A surface that mixes exposed charges with small nonpolar patches poses an awkward chemical problem: a binder has to cover the greasy parts without stranding the charged ones away from water. The site here was of that kind, on a DUF3622 domain-containing protein from Gammaproteobacteria, and the binder was a nanobody. Every structure and outcome below reflects a computer's prediction of the interface, not a laboratory measurement.

Target sequence: MATSKKYNFKIKQDGATWSTKITRRVSSQRTVISKKQDGFASEAEAQAWGEKEIALFLENLSARNKRRSKPRTEN

Starting nanobody: QVQLVESGGGLVQTGGSLRLSCAASGRTSSVYGMGWFRQAPGKEREFVSSIFLLFGTTFYANSVKGRFTISRDNAKNTVYLQMNSLKAEDTAVYYCAAIDLSSPPGVGPMSYAYWGQGTQVTVSS

Modelled complex:
Amino acid sequence: MATSKKYNFKIKQDGATWSTKITRRVSSQRTVISKKQDGFASEAEAQAWGEKEIALFLENLSARNKRRSKPRTEN
Amino acid sequence: QVQLVESGGGLVQTGGSLRLSCAASGRTSSVYGMGWFRQAPGKEREFVSSIFLLFGTTFYANSVKGRFTISRDNAKNTVYLQMNSLKAEDTAVYYCAAIDLSSPPGVGPMSYAYWGQGTQVTVSS
């Protein structure tokens, strides 16, 4: 799956704390912010959050693709 | 479950070099970070270095910056710790550890869900 090209994150120092924003590319020229978290005590914590969030997105997308490939059922 | 196996420890003189390896096996697809910790007798386990696997970003304890380098080989699920300019204070058991999606938040040792058995590094003068 090529979602790593669509999803990225950036970290930034805001004084004594760090923040992370998750970005998603929606076209070759346009990128939007998908999720943001402020107030990390360290660069490593901000990095870990970004890495975890993208790993969670990729796992969730894989689970939805498997669900969509199954026959539909009615309640 | 993830198994971690360290290798490469041994006896080396001050100023020498060693390269540690940590091979990960089992359900490694949920692992997004790996790191090295060390513990000397009578001391608390301390952070040495970490690498996050999506972008390869690395972090180091101040005591090892410029001397130690963490790297990875994703094709083999293996991380390495190259230790140069070794000092007596680097003597410790070195542990490999991994963070996966089930791990608690944070970057301290409590956030690492999986640990290796450790490999002894002894630096003699």
């Amino acid at each position: 799956m090529a979602t790593s090209k669509k999803y990225n994150f950036k970290i930034k120092q805001d004084g004594a704390t760090w923040s992370t924003k998750i970005t998603r590319r929606v076209s070759s020229q346009r990128t939007v912010i998908s999720k943001k978290q402020d107030g990390f005590a360290s660069e490593a914590e901000a990095q870990a959050w970004g890495e975890k969030e993208i790993a969670l997105f990729l796992e969730n997308l894989s689970a939805r693709n498997k669900r969509r490939s199954k026959p539909r059922t009615e309640n | 479950q993830v198994q971690l196996v360290e290798s490469g420890g041994g006896l080396v003189q001050t100023g020498g070099s060693l390269r540690l390896s940590c091979a990960a096996s089992g359900r490694t697809s949920s692992v997004y970070g790996m790191g090295w910790f060390r513990q000397a007798p009578g001391k608390e386990r301390e952070f040495v270095s970490s690498i996050f696997l999506l972008f390869g970003t690395t972090f180091y304890a101040n005591s090892v910056k410029g001397r130690f380098t963490i790297s990875r080989d994703n094709a083999k699920n293996t991380v390495y710790l190259q230790m140069n300019s070794l000092k007596a204070e680097d003597t410790a058991v070195y542990y490999c550890a991994a963070i996966d999606l089930s791990s608690p938040p944070g970057v301290g040792p409590m956030s690492y869900a999986y640990w290796g058995q450790g490999t002894q590094v002894t630096v003699s003068s």

Numbering runs sequentially along each chain, without an antibody scheme. The site centred on the target's helical stretch from E43 to E59, beside a strand carrying Y7, N8 and F9. At the start, the nanobody's CDR1 laid Y32 against the helix, CDR2 spanned helix and strand, and CDR3 reached toward both ends of the helix. This design was the first running best.

The first candidate changed Y to K at position 32, in CDR1. The mutation severely compromised predicted affinity for the target. Y32 had rested against the target's E51 and K52, whereas the lysine variant could not be placed reliably. Lysine might seem a good partner for E51, but it offers no flat ring and would bring a positive charge near K52.

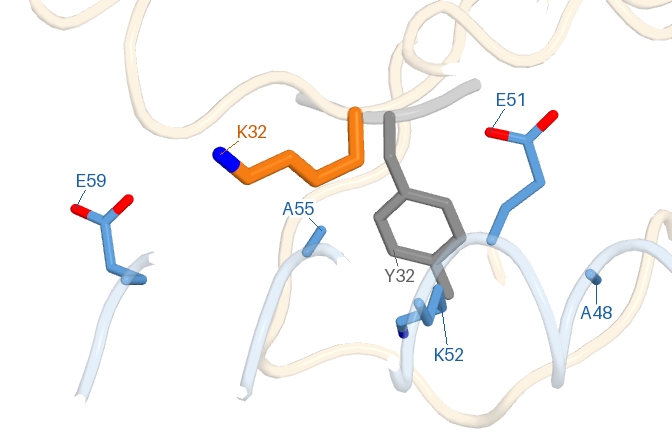
Y to K at binder position 32 near target E51 and K52, with the old side chain gray, the new one orange and target residues blue. Only one of the repeated predictions is pictured each time, with dashes for its possible hydrogen bonds; a bond that most other predictions lack is treated as absent in the text.

The next candidate paired L to Y at position 54, in CDR2, with L to V at position 101, in CDR3. Its predicted affinity increased. Binder L54 had touched the target's I54 and made a backbone hydrogen bond to E51. Tyrosine kept both, reached the target's K5, Y7 and L58, and hydrogen-bonded to the backbone of Y7. The smaller V101 kept target L56, gave up A55 and E59, and gained a backbone bond to K52. Tyrosine's reach was an attractive explanation, though this candidate could not separate the mutations. Both entered the running best.

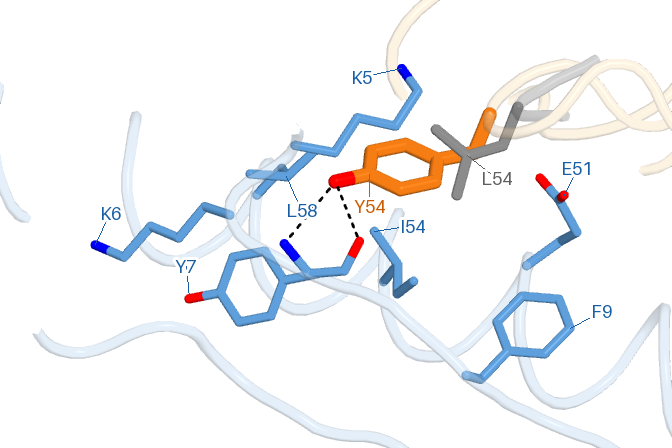
L to Y at binder position 54, with target K5, Y7, E51, I54 and L58.

G to L at position 56, in CDR2, came with V to P at position 101. The pair was likely detrimental to binding relative to the running best. Binder G56 had only grazed the target's E51, and leucine found no lasting partner. P101 still touched target L56 but lost the backbone bond to K52. Either removing a flexible glycine or adding a rigid proline could have disturbed a loop.

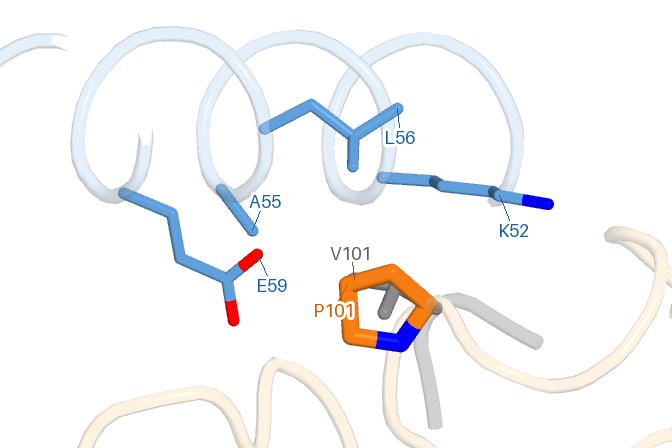
V to P at binder position 101, with target K52, A55, L56 and E59.

Another candidate changed S to D at position 29, in CDR1. In the model, it looked like a step backward. Serine had hydrogen-bonded to the target's E59, while aspartate made no persistent contact. Replacing a hydrogen-bond donor with a negative charge probably made this loop a poor neighbour for the glutamate.

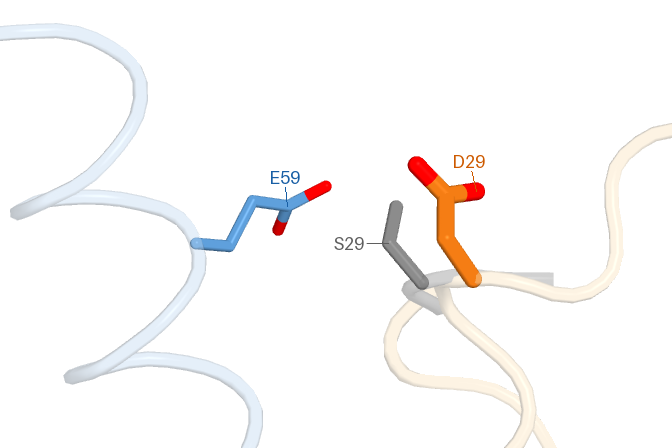
S to D at binder position 29, with target E59.

With P to H at position 105, in CDR3, predicted affinity was about the same as that of the running best. Histidine kept proline's contacts with the target's A48 and W49 and added F40. Elsewhere, binder V101 and V107 picked up contacts, but V101 lost its backbone bond to target K52. Touching more of the target brought no clear benefit, and the proline stayed.

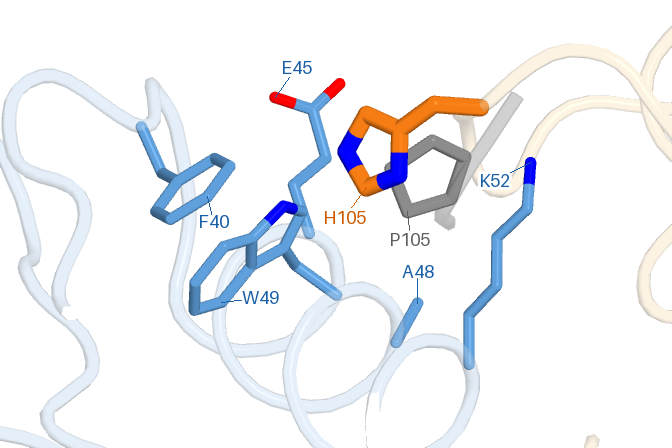
P to H at binder position 105, with target F40, A48 and W49.

Changing S to P at position 103, also in CDR3, sharply compromised predicted affinity. The serine's backbone had hydrogen-bonded to the target's K52, and the proline variant had no dependable docking arrangement. Proline lacks an amide hydrogen and restricts backbone angles, so it may have been incompatible with this loop's shape.

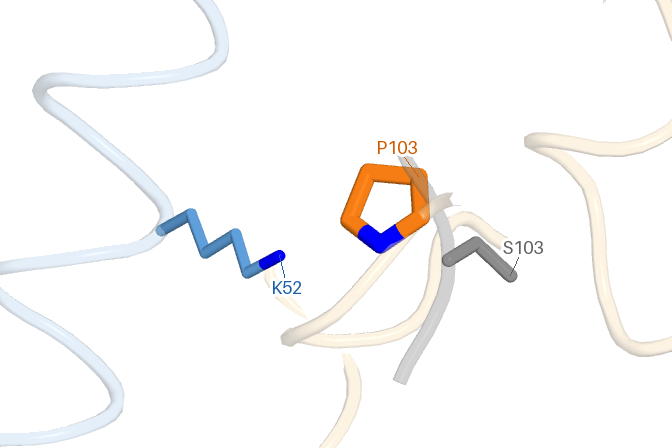
S to P at binder position 103 near target K52, with the variant laid onto the earlier design's pose.

The next candidate combined Y to L at position 54, V to L at position 101 and P to S at position 109. Its predicted affinity decreased. Binder L54 touched the target's T3, E51 and I54 but lacked tyrosine's contacts with K5, Y7 and L58. L101 regained target A55 and E59, while position 109, in CDR3, stayed off the target with either residue. Losing the tyrosine was a plausible cause, but was not isolated here.

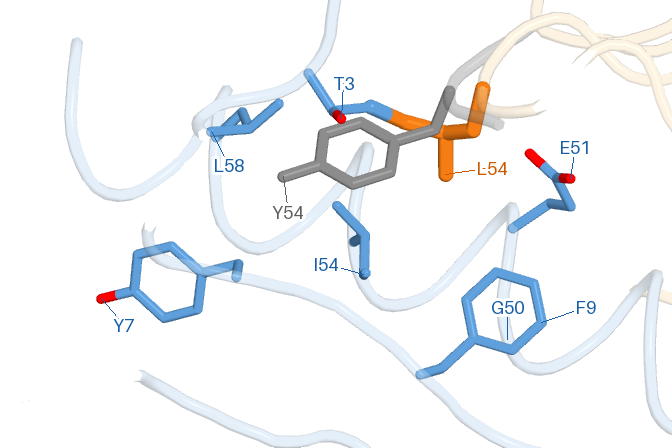
Y to L at binder position 54, with target T3, Y7, E51, I54 and L58.

Y to N at position 32, together with F to Y at position 59 in CDR2, was likely very detrimental to binding. Binder Y32 had covered the target's A48, E51 and K52, and F59 had lain against A44 and Q47. The variant yielded no trustworthy complex. Asparagine offers far less surface than tyrosine, although the new hydroxyl at position 59 could also have contributed.

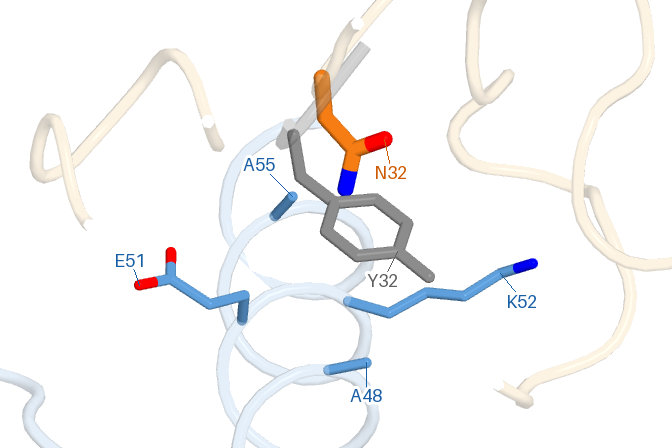
Y to N at binder position 32, with target A48, E51, K52 and A55.

S to D at position 29 was then combined with S to V at position 103. This mutant looked like a step backward in the prediction. D29 again lost the hydrogen bond to the target's E59, whereas V103 preserved the backbone bond to K52. Because the aspartate had fared poorly alone, it could account for the result. Valine, unlike proline, at least left a recognisable interface.

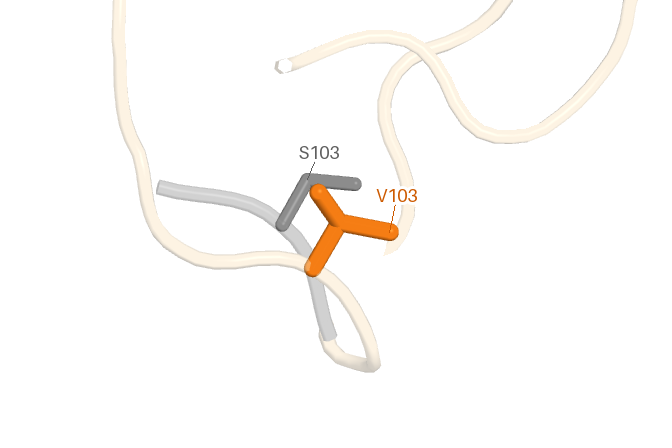
S to V at binder position 103, with no target residue close enough to be drawn.

With Y to D at position 32 and V to L at position 101, predicted affinity was far lower than that of the running best. The model could not settle on a placement, so neither Y32's hold on the helix nor V101's contacts with target K52 and L56 had clear replacements. L101 had been accommodated before, which cast suspicion on D32: it removed the ring and would put an acid near the target's E51.

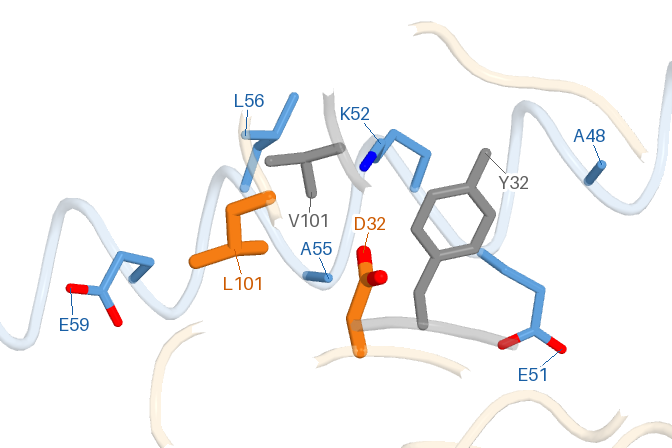
Y to D at binder position 32 and V to L at 101, with target A48, E51, K52, L56 and E59.

The mutation F to Y at position 55, in CDR2, boosted predicted affinity. Phenylalanine had touched the target's K5, N8 and F9 and made a backbone bond to E51. Tyrosine held the same region while hydrogen-bonding to N8 and to the backbone of F9, and neighbouring binder L53 gained a backbone bond to E51. The added hydroxyl apparently suited the strand's exposed polar groups. Y55 joined the running best.

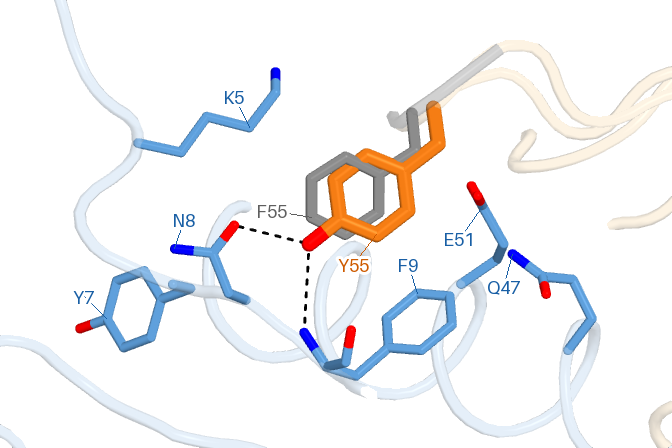
F to Y at binder position 55, with target K5, N8, F9 and E51.

The next candidate changed only Y to L at position 54. Its predicted affinity fell steeply. Leucine kept the target's I54 and the backbone bond to E51, but lost K5 and Y7, including the hydrogen bond to the Y7 backbone. Binder S29 and L53 also lost their hydrogen bonds. This isolated the value of Y54, whose long, polar-tipped ring seemed to tie helix and strand together.

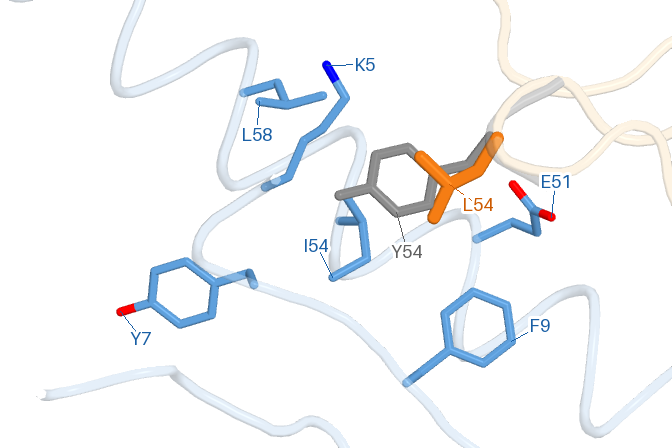
Y to L at binder position 54, with target K5, Y7, E51 and I54.

Y to I at position 54, Y to F at position 55 and V to L at position 101 were together likely very detrimental to binding. The binder's isoleucine touched only the target's I54 and A55. Binder F55 still lay against target N8 and F9, but the hydrogen bonds from both CDR2 positions were gone. The wider reach of L101 did not make up the difference.

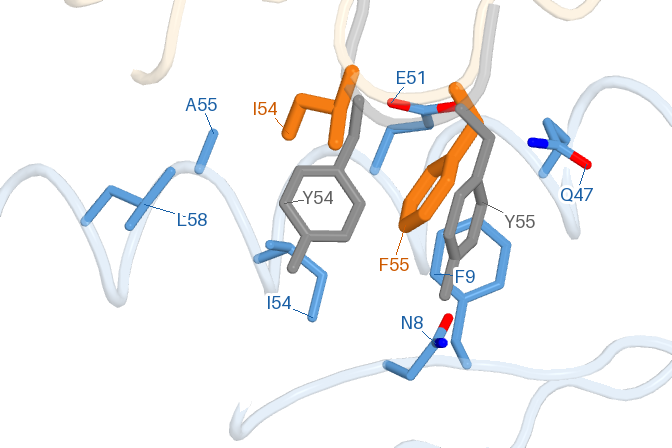
Y to I at binder position 54 and Y to F at 55, with target N8, F9, E51, I54 and A55.

Y to W at position 32 came with F to P at position 52, in CDR2. Computationally, this looked like a long step backward. Binder Y32 and F52 had both leaned on the target's A48 and E51, and no credible complex emerged without them. Tryptophan may have been too bulky, or proline may have left a gap and distorted CDR2; the candidate could not tell these apart.

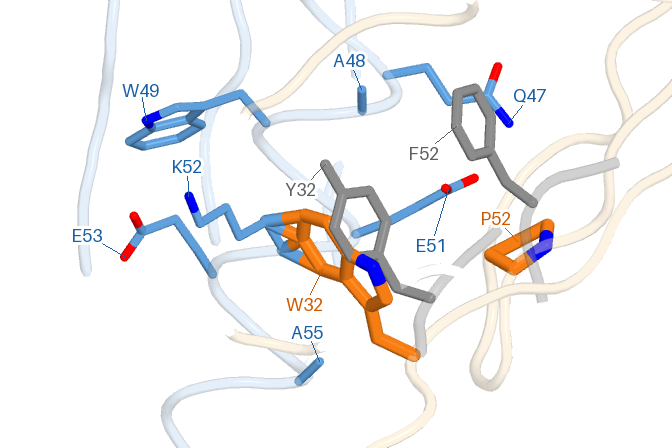
Y to W at binder position 32 and F to P at 52, with target Q47, A48, E51 and K52.

With S to G at position 30, F to Y at position 52 and T to P at position 57, predicted affinity was much lower than that of the running best. Position 30, in CDR1, still only brushed the target's E59. Binder Y52 kept target A48 and E51 but lost Q47, and P57, in CDR2, touched Q47 without threonine's hydrogen bond. A looser hold on that glutamine may have mattered, though no single mutation could be blamed.

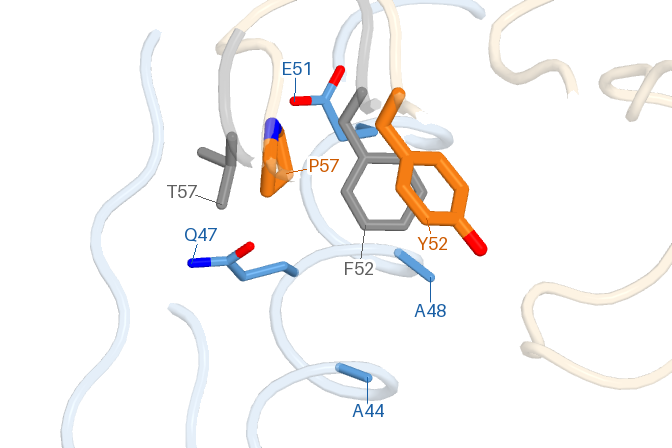
F to Y at binder position 52 and T to P at 57, with target A44, Q47, A48 and E51.

On its own, Y to I at position 54 severely compromised predicted affinity. Isoleucine touched the target's I54 and A55 but lost K5, Y7 and even the backbone bond to E51 that leucine had kept. A short, branched hydrocarbon seemed unable to do tyrosine's job, and this mutation could by itself explain the earlier triple mutant that contained it.

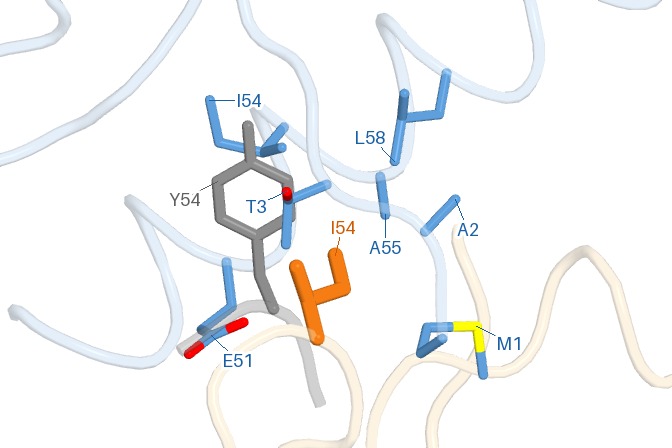
Y to I at binder position 54, with target E51, I54, A55 and L58.

Another candidate combined R to Y at position 27 and S to R at position 30, both in CDR1, with V to L at position 101. Its predicted affinity increased. Binder R27 and S30 had each just skimmed the target's E59. Y27 had no regular partner, but R30 lay against E59 and formed a salt bridge, while S29 lost its hydrogen bond there. L101 traded the backbone bond to target K52 for contacts with A55 and E59. Charge pairing was a plausible source of the gain, though it was not isolated. All three mutations entered the running best.

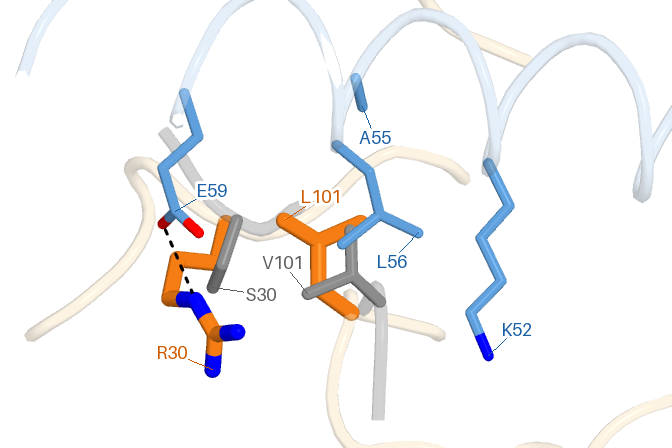
S to R at binder position 30 and V to L at 101, with target K52, A55, L56 and E59.

Y to M at position 32 was likely very detrimental to binding relative to the running best. Tyrosine had still rested on the target's E51 and K52, and with methionine the placement became unreliable. Even an uncharged, fairly large side chain did not substitute, suggesting that tyrosine's shape or hydroxyl mattered.

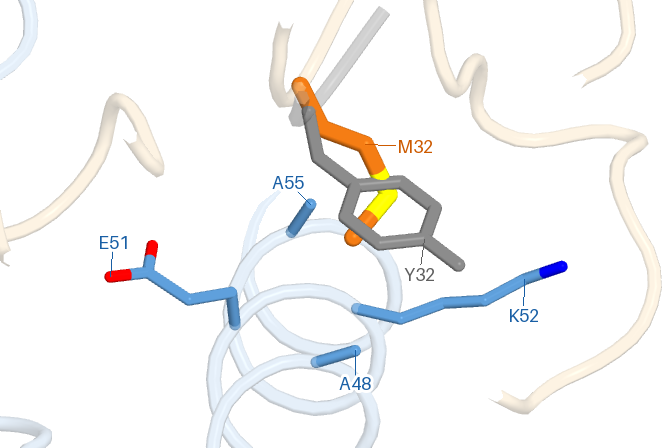
Y to M at binder position 32, with target A48, E51, K52 and A55.

The overall best therefore differed from the start by R to Y at position 27, S to R at position 30, L to Y at position 54 and F to Y at position 55, with position 101 back at leucine. It was predicted to bind far better than the start, although confidence in its modelled interface was only moderate.

Final nanobody: QVQLVESGGGLVQTGGSLRLSCAASGYTSRVYGMGWFRQAPGKEREFVSSIFLYYGTTFYANSVKGRFTISRDNAKNTVYLQMNSLKAEDTAVYYCAAIDLSSPPGVGPMSYAYWGQGTQVTVSS

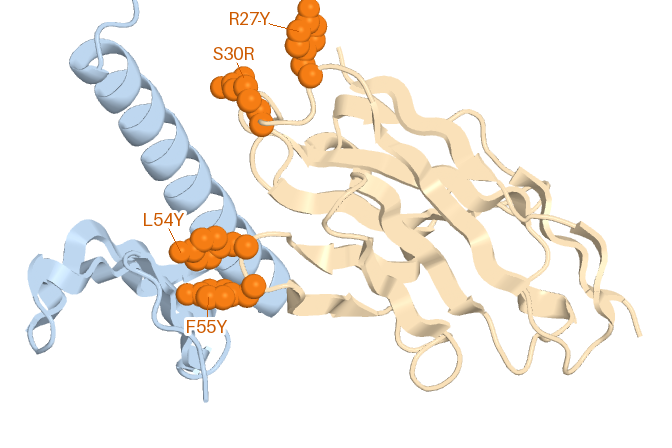
The whole final complex, with the target pale blue, the binder pale orange and side chains that differ from the start as orange spheres.

For this target, the predictions favored tyrosines at binder positions 54 and 55, reaching from the helix to hydrogen-bond with the target's Y7 to F9 strand, and tyrosine at position 32, lying over target E51 and K52. The best design also kept binder F52, T57 and F59 around target Q47, with threonine supplying a hydrogen bond, although these were never varied singly. Near target E59, the predictions favored a donor or positive charge from CDR1, such as R30, while either leucine or valine at position 101 could cover target L56. They disfavored every replacement tried for Y32, aliphatic residues at position 54, an acid at position 29 and proline at position 103, and new prolines at 52, 57 and 101 appeared only in candidates that fared worse.